Mutations in a minibinder designed against a capsid decoration protein

The target is the capsid decoration protein from Getseptimavirus.

Target sequence: MAIATTVYEDAHLIDLADYLASKGNRIALFYGDTRVGTVYADTTWGTSAAVTEGGVRLGRKPGSTVTINVGASVVPNGTVIDRYGVYNGTTLLRKVGLNIAAVVNDGSIAFSVDVTPVIKVGPKA

Starting binder sequence: DNEVRFRVRNIEYLVKKKKNGTFRVYVWVDGKAELYFAKNEKSLIRLGKRLGFYRQAKKFIKSLQ

Predicted starting complex, target first:
Amino acid sequence: MAIATTVYEDAHLIDLADYLASKGNRIALFYGDTRVGTVYADTTWGTSAAVTEGGVRLGRKPGSTVTINVGASVVPNGTVIDRYGVYNGTTLLRKVGLNIAAVVNDGSIAFSVDVTPVIKVGPKA
Amino acid sequence: DNEVRFRVRNIEYLVKKKKNGTFRVYVWVDGKAELYFAKNEKSLIRLGKRLGFYRQAKKFIKSLQ
């Protein structure tokens, strides 16, 4: 029986994750498609590996947890910060959903958001 | 520095008081997590009324005195 879907070998998946990491490590916050001010923190990418998630073999490369400080009044009340973005300088590379969305119920105070970014790359499941 | 964890119905809460006197409230519902902020005790009470932990907010504030 022939293989109907593309299967990437583990070494190839690891190379892909490493390549994506090499392109940028700056982490910013988003609500939908809007960036939160100009704040950011730079992650340090860790060790890449091939893993199985949902029946699909993927390259995975975690980054160090970063804390992003958001000043008072940078976003309006009721803002739901639900994504982080990865940048190369000023170039946005991707947006990724946050595991814990930050609900800015009182935008008059400064706060911080912790982000542990992760790269996941591979064929579509 | 000070924190309290409790559950109301099927919602788990973790309330932390920060050194600057502000509060963080983590809320878990069906495996999803959200983080809320309150700038002082009055705001924490108001948040508790809205999110369903009013009595627990009052108890936590009392415990800080």

All structures and binding outcomes described here are computed, and none is measured.

With p.Arg24Glu, p.Phe37Ile and p.Leu51Glu, the binder is predicted to bind far less tightly than the starting design, which remains the working design. Originally, binder Arg24 hydrogen-bonds to target Ser112, while binder Phe37 rests against target Ala102 and Phe111 and makes a backbone hydrogen bond to target Asn105. Binder Leu51, in helix 1, has no consistent target contact. The mutant cannot be placed reliably on the target, and no single mutation can be blamed.

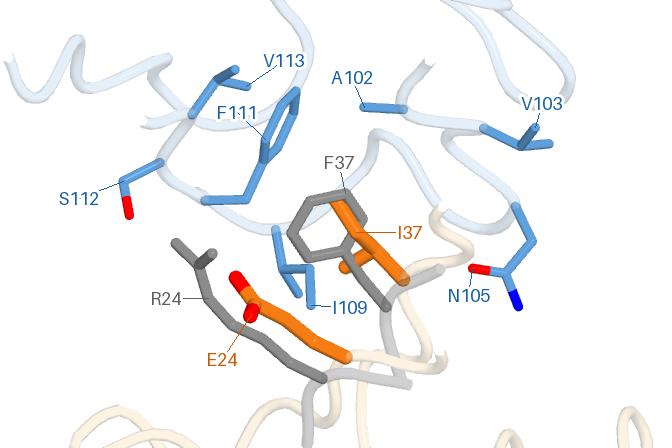
Binder p.Phe37Ile and p.Arg24Glu, with old side chains gray, new ones orange and target residues, including Ala102, Phe111 and Ser112, blue. The close-ups each come from a single predicted structure, whose polar contacts are dashed; a bond that most other predictions lack is treated as absent in the text.

The predicted affinity conferred by p.Glu34Met roughly equals that of the working design, and the mutation is not kept. Glutamate and methionine at this strand 4 position both lie against target Val103, suggesting that the contact does not need a charge.

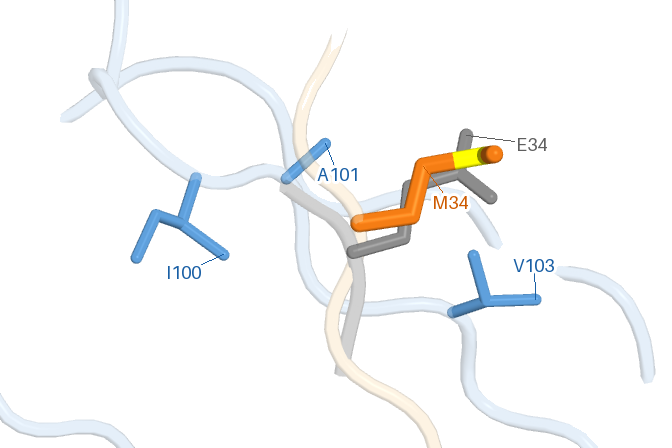
Binder p.Glu34Met with target Ile100, Ala101 and Val103.

Together, p.Arg24Asn, p.Leu35Asn and p.Phe37Met are expected to be highly detrimental to binding relative to the working design. Binder Leu35 ordinarily pairs its backbone with those of target Ala101 and Val103, but the mutant has no dependable binding mode. Asparagine could in principle keep those hydrogen bonds, so the cause may be lost hydrophobic bulk at binder positions 35 and 37, or shorter reach at 24.

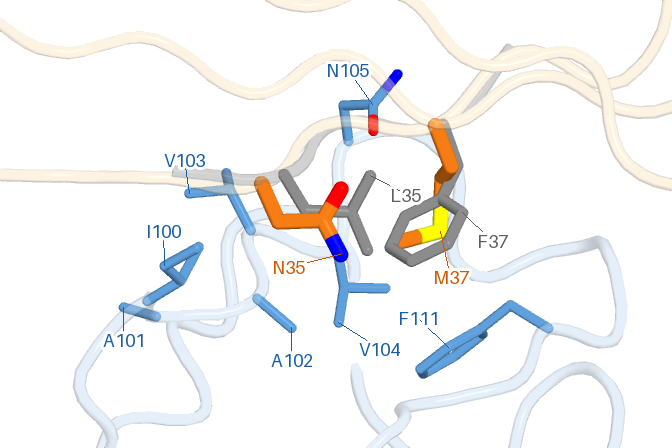
Binder p.Phe37Met and p.Leu35Asn with target Ala101, Ala102, Val103 and Phe111.

The mutant carrying p.Ala33Leu and p.Arg50Met may well, as modelled, bind less tightly than the working design. Binder Ala33 touches target Ile100 and pairs with the backbone of target Ala101, whereas binder Arg50 only grazes target Asn105. The mutant's placement is uncertain. Leucine may crowd the paired strands, although its effect is not isolated.

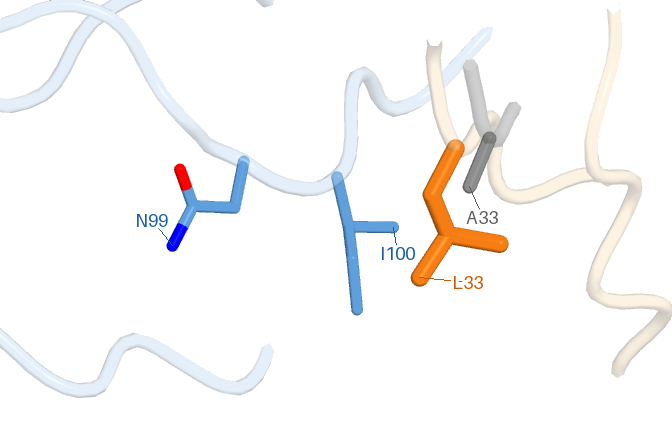
Binder p.Ala33Leu with target Asn99 and Ile100.

With p.Phe37Val alone, the binder is predicted to bind far less tightly than the working design, and no clear bound arrangement emerges. Valine is hydrophobic but short and branched, so it probably cannot cover target Ala102 and Phe111 as the aromatic ring does.

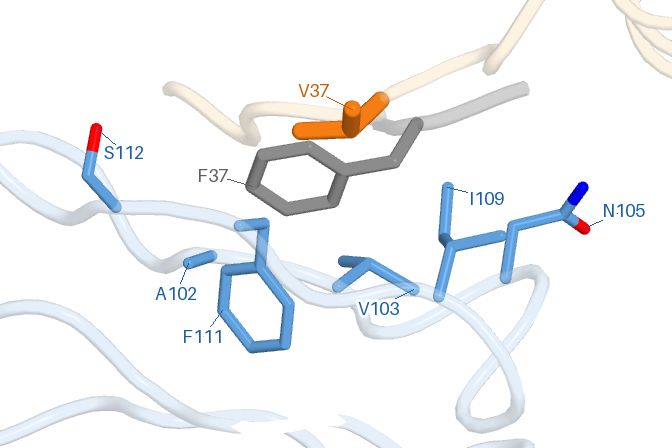
Binder p.Phe37Val with target Ala102, Asn105 and Phe111.

The computed affinity conferred by p.Ala33Gly and p.Glu34Leu exceeds that of the working design, and both are carried forward. Binder Gly33 gives up the contact with target Ile100 but retains the backbone hydrogen bond to target Ala101. Binder Leu34 takes over the packing against target Val103. Glycine may ease strand pairing, or leucine may suit the nonpolar valine, though the neutral result with methionine suggests that hydrophobicity alone is insufficient.

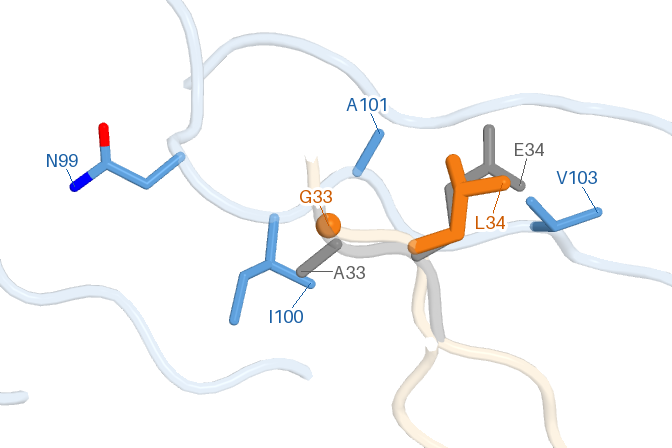
Binder p.Ala33Gly and p.Glu34Leu with target Ile100, Ala101 and Val103.

Relative to this new working design, p.Leu35Phe is expected to be strongly detrimental to binding. Besides its backbone pairing, binder Leu35 now sits against target Ala102. With phenylalanine the complex is no longer well defined, plausibly because a rigid ring does not fit where the strands must approach closely.

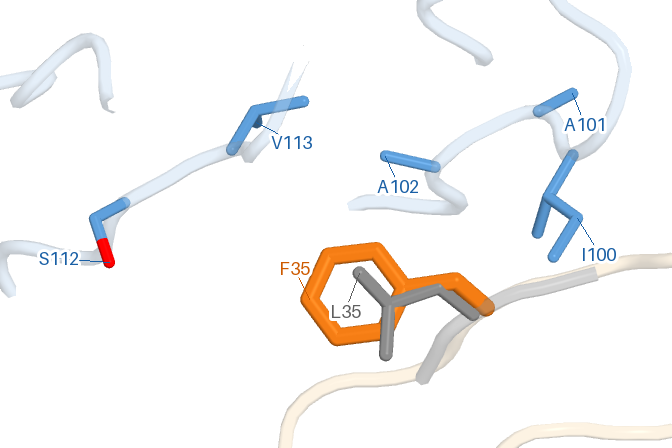
Binder p.Leu35Phe with target Ile100, Ala101 and Ala102.

The mutant combining p.Tyr26Arg, p.Leu35Tyr and p.Lys39Glu is predicted to bind far less tightly than the working design. Beforehand, binder Tyr26, Leu35 and Lys39 lean on target Ile100, Ala102 and Ile109, respectively; afterwards, no contacts can be assigned with confidence. Tyrosine may share phenylalanine's difficulty at binder position 35, and arginine is an unlikely partner for isoleucine.

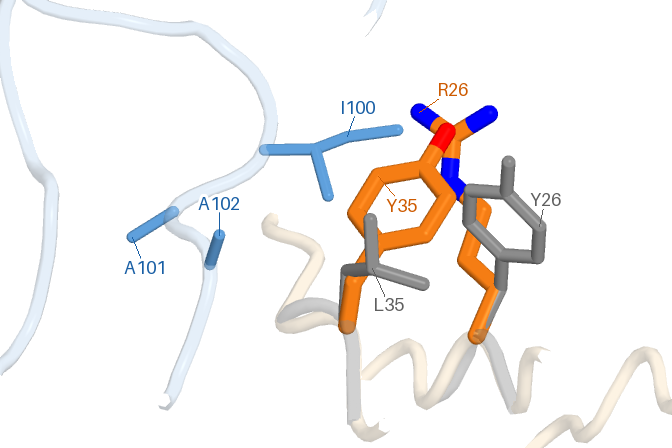
Binder p.Leu35Tyr and p.Tyr26Arg, overlaid on the earlier design's pose, with target Ile100, Ala101 and Ala102.

With p.Arg24Lys, the binder is predicted to bind more tightly, and this mutant becomes the working design. From strand 3, binder Arg24 hydrogen-bonds to the backbone and side chain of target Ser112 and, at this stage, forms a salt bridge with target Asp114. Lysine, also long and positive, keeps the hydrogen bonds but lacks the bridge here. The contacts do not explain the gain.

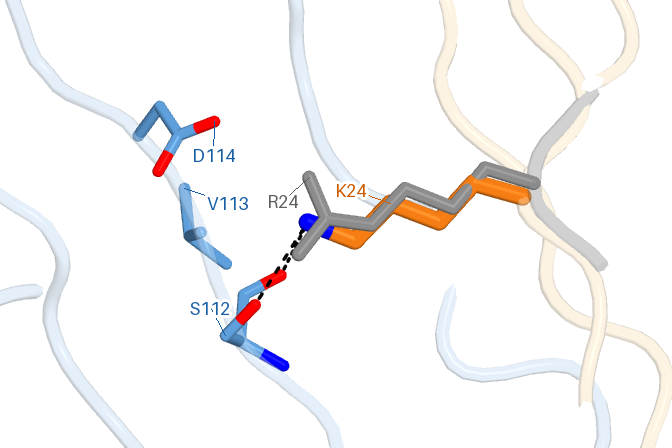
Binder p.Arg24Lys with target Ser112, Val113 and Asp114.

The modelled affinity conferred by p.Lys24Leu, p.Leu34Thr and p.Phe37Met falls far below that of the working design, and the binder finds no convincing position. Leucine's side chain cannot hydrogen-bond to target Ser112, threonine offers target Val103 less nonpolar surface, and methionine replaces a ring that now spans target Ala102, Val103 and Phe111. Any of these could contribute.

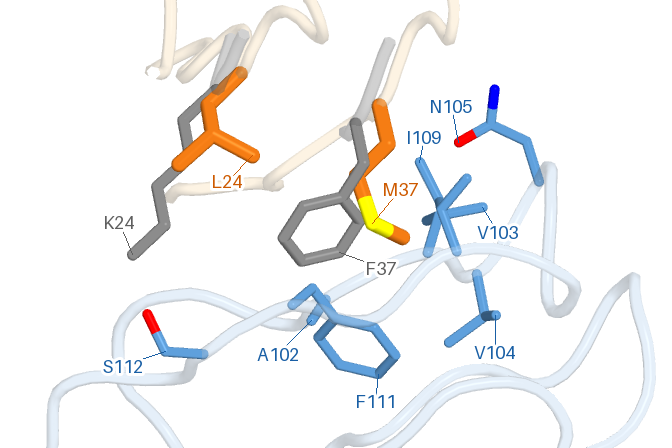
Binder p.Phe37Met and p.Lys24Leu with target Ala102, Phe111 and Ser112.

In combination, p.Leu35Val, p.Tyr36Ile and p.Phe37Ser are expected to impair binding severely relative to the working design. They shrink consecutive side chains of strand 4, including binder Tyr36, which lies against target Val103 and Asn105. No trustworthy complex results, probably because too much packing surface is removed.

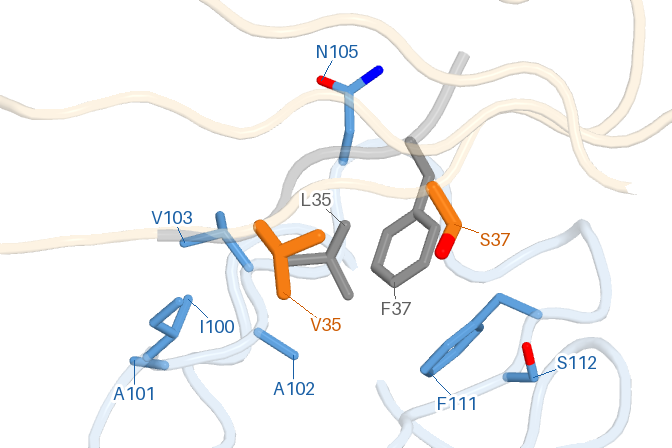
Binder p.Leu35Val and p.Phe37Ser with target Ala102, Val103, Asn105 and Phe111.

Taken alone, the p.Gln56Glu mutant is predicted to bind about as tightly as the working design, and is not retained. Neither residue at this helix 2 position contacts the target consistently, which may be why the added charge matters little.

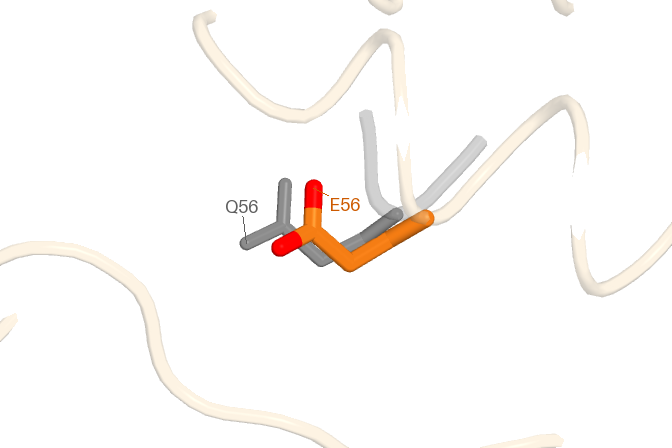
Binder p.Gln56Glu, with no target residue near enough to be drawn.

With p.Lys32Gly, p.Leu35Pro and p.Tyr36Phe, the binder is modelled as binding far less tightly than the working design, and its placement is unresolved. Proline lacks the amide hydrogen used in strand pairing, so it plausibly disrupts the backbone bonding to target Ala101 and Val103. Binder Lys32 has no lasting target contact and binder Tyr36 loses only a hydroxyl, but neither mutation can be excluded as a cause.

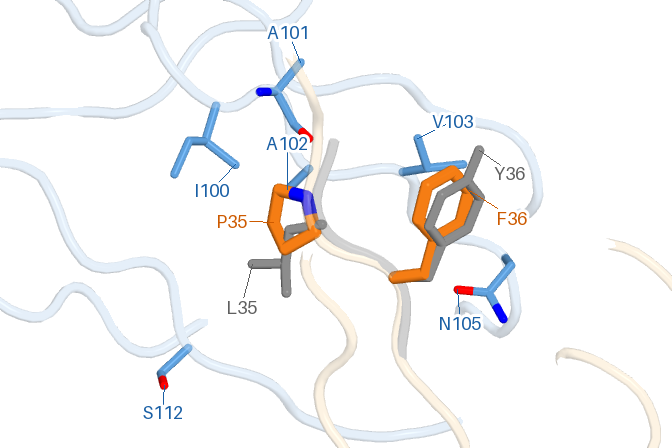
Binder p.Leu35Pro and p.Tyr36Phe, overlaid on the earlier design's pose, with target Ala101, Val103 and Asn105.

The predicted affinity conferred by p.Phe37Lys and p.Lys39His trails that of the working design by a wide margin. The first puts a charge where the ring meets target Ala102, Val103 and Phe111, and the second replaces the long loop side chain resting on target Ile109. No reliable interface remains, consistent with a need for the ring at binder position 37.

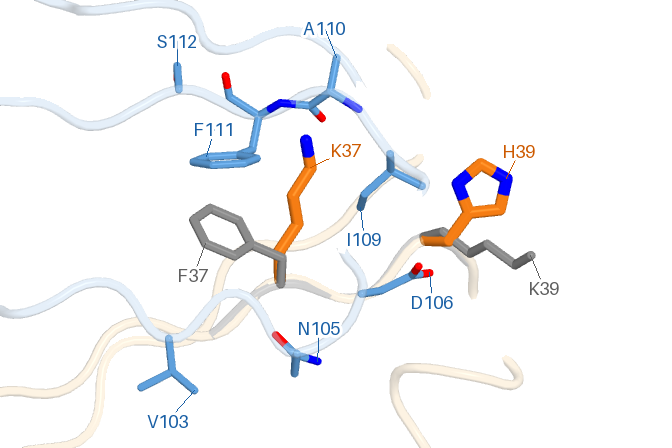
Binder p.Phe37Lys and p.Lys39His, overlaid on the earlier design's pose, with target Val103, Ile109 and Phe111.

Jointly, p.Leu34Val, p.Phe37Tyr and p.Arg50Ala are expected to be detrimental to binding relative to the working design. Binder Val34 still meets target Val103, and binder Tyr37 keeps the phenylalanine's contacts while adding a hydrogen bond to the backbone of target Ser112. Binder Ala50 loses a glancing contact with target Asn105, and binder Lys24 gains a salt bridge with target Asp114. These contacts do not account for the decline, although the retained ring may explain why it is milder than in the other mutants lacking binder Phe37.

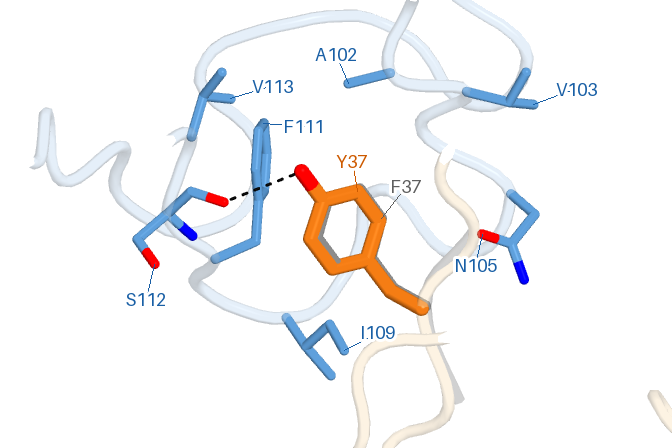
Binder p.Phe37Tyr with target Ala102, Val103, Phe111 and Ser112.

The mutant bearing p.Lys18Glu, p.Ile61Val and p.Gln65Asn may well, as computed, bind more tightly than the working design, and all three mutations are kept. None of the original residues contacts the target consistently. Binder Glu18, in strand 2, just brushes target Ser112, while binder Val61 in helix 2 and Asn65 at the chain's end still make no regular contact. The gain has no clear explanation at the interface.

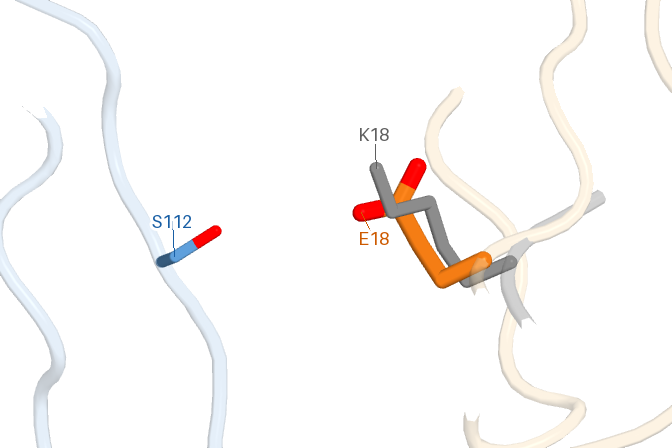
Binder p.Lys18Glu with target Ser112.

The best design overall carries p.Lys18Glu, p.Arg24Lys, p.Ala33Gly, p.Glu34Leu, p.Ile61Val and p.Gln65Asn. It is predicted to bind far more tightly than the starting design, through a confidently modelled interface.

Final binder sequence: DNEVRFRVRNIEYLVKKEKNGTFKVYVWVDGKGLLYFAKNEKSLIRLGKRLGFYRQAKKFVKSLN

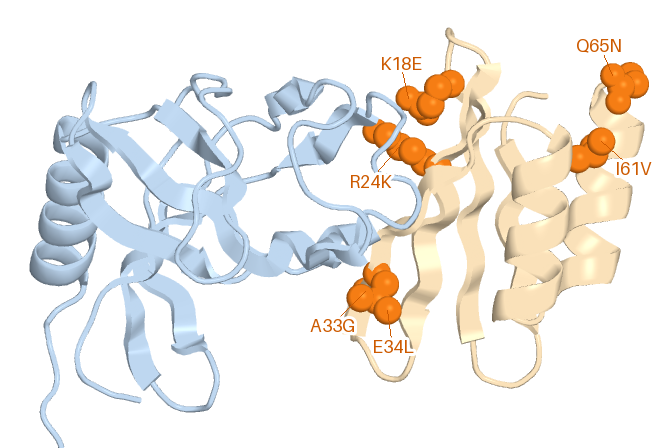
The whole final complex, with the target pale blue, the binder pale orange and side chains that differ from the start as orange spheres.

For this target, the predictions favor a binder strand whose backbone, at positions 33 and 35, pairs with target Ala101 and Val103, flanked by nonpolar packing. The clearest preferences, each supported by a single mutation, are binder Leu35 against target Ala102 and binder Phe37 against target Ala102, Val103 and Phe111. Binder Gly33 and Leu34 are favored as a pair. At binder position 24, lysine is preferred to arginine, and in the final design it reaches target Ser112 and Asp114.

Around this core, binder Tyr26 and Trp28 cover target Ile100, binder Tyr36 meets target Val103 and Asn105, and binder Lys39 rests on target Ile109, although none is tested alone. The predictions argue against an aromatic ring at binder position 35 and against losing the ring at 37. Less directly, from combined mutations, they disfavor proline or shorter side chains at 35, bulk at 33, and replacing the long, positive side chain at 24. Extra polar contacts do not by themselves guarantee better predicted binding.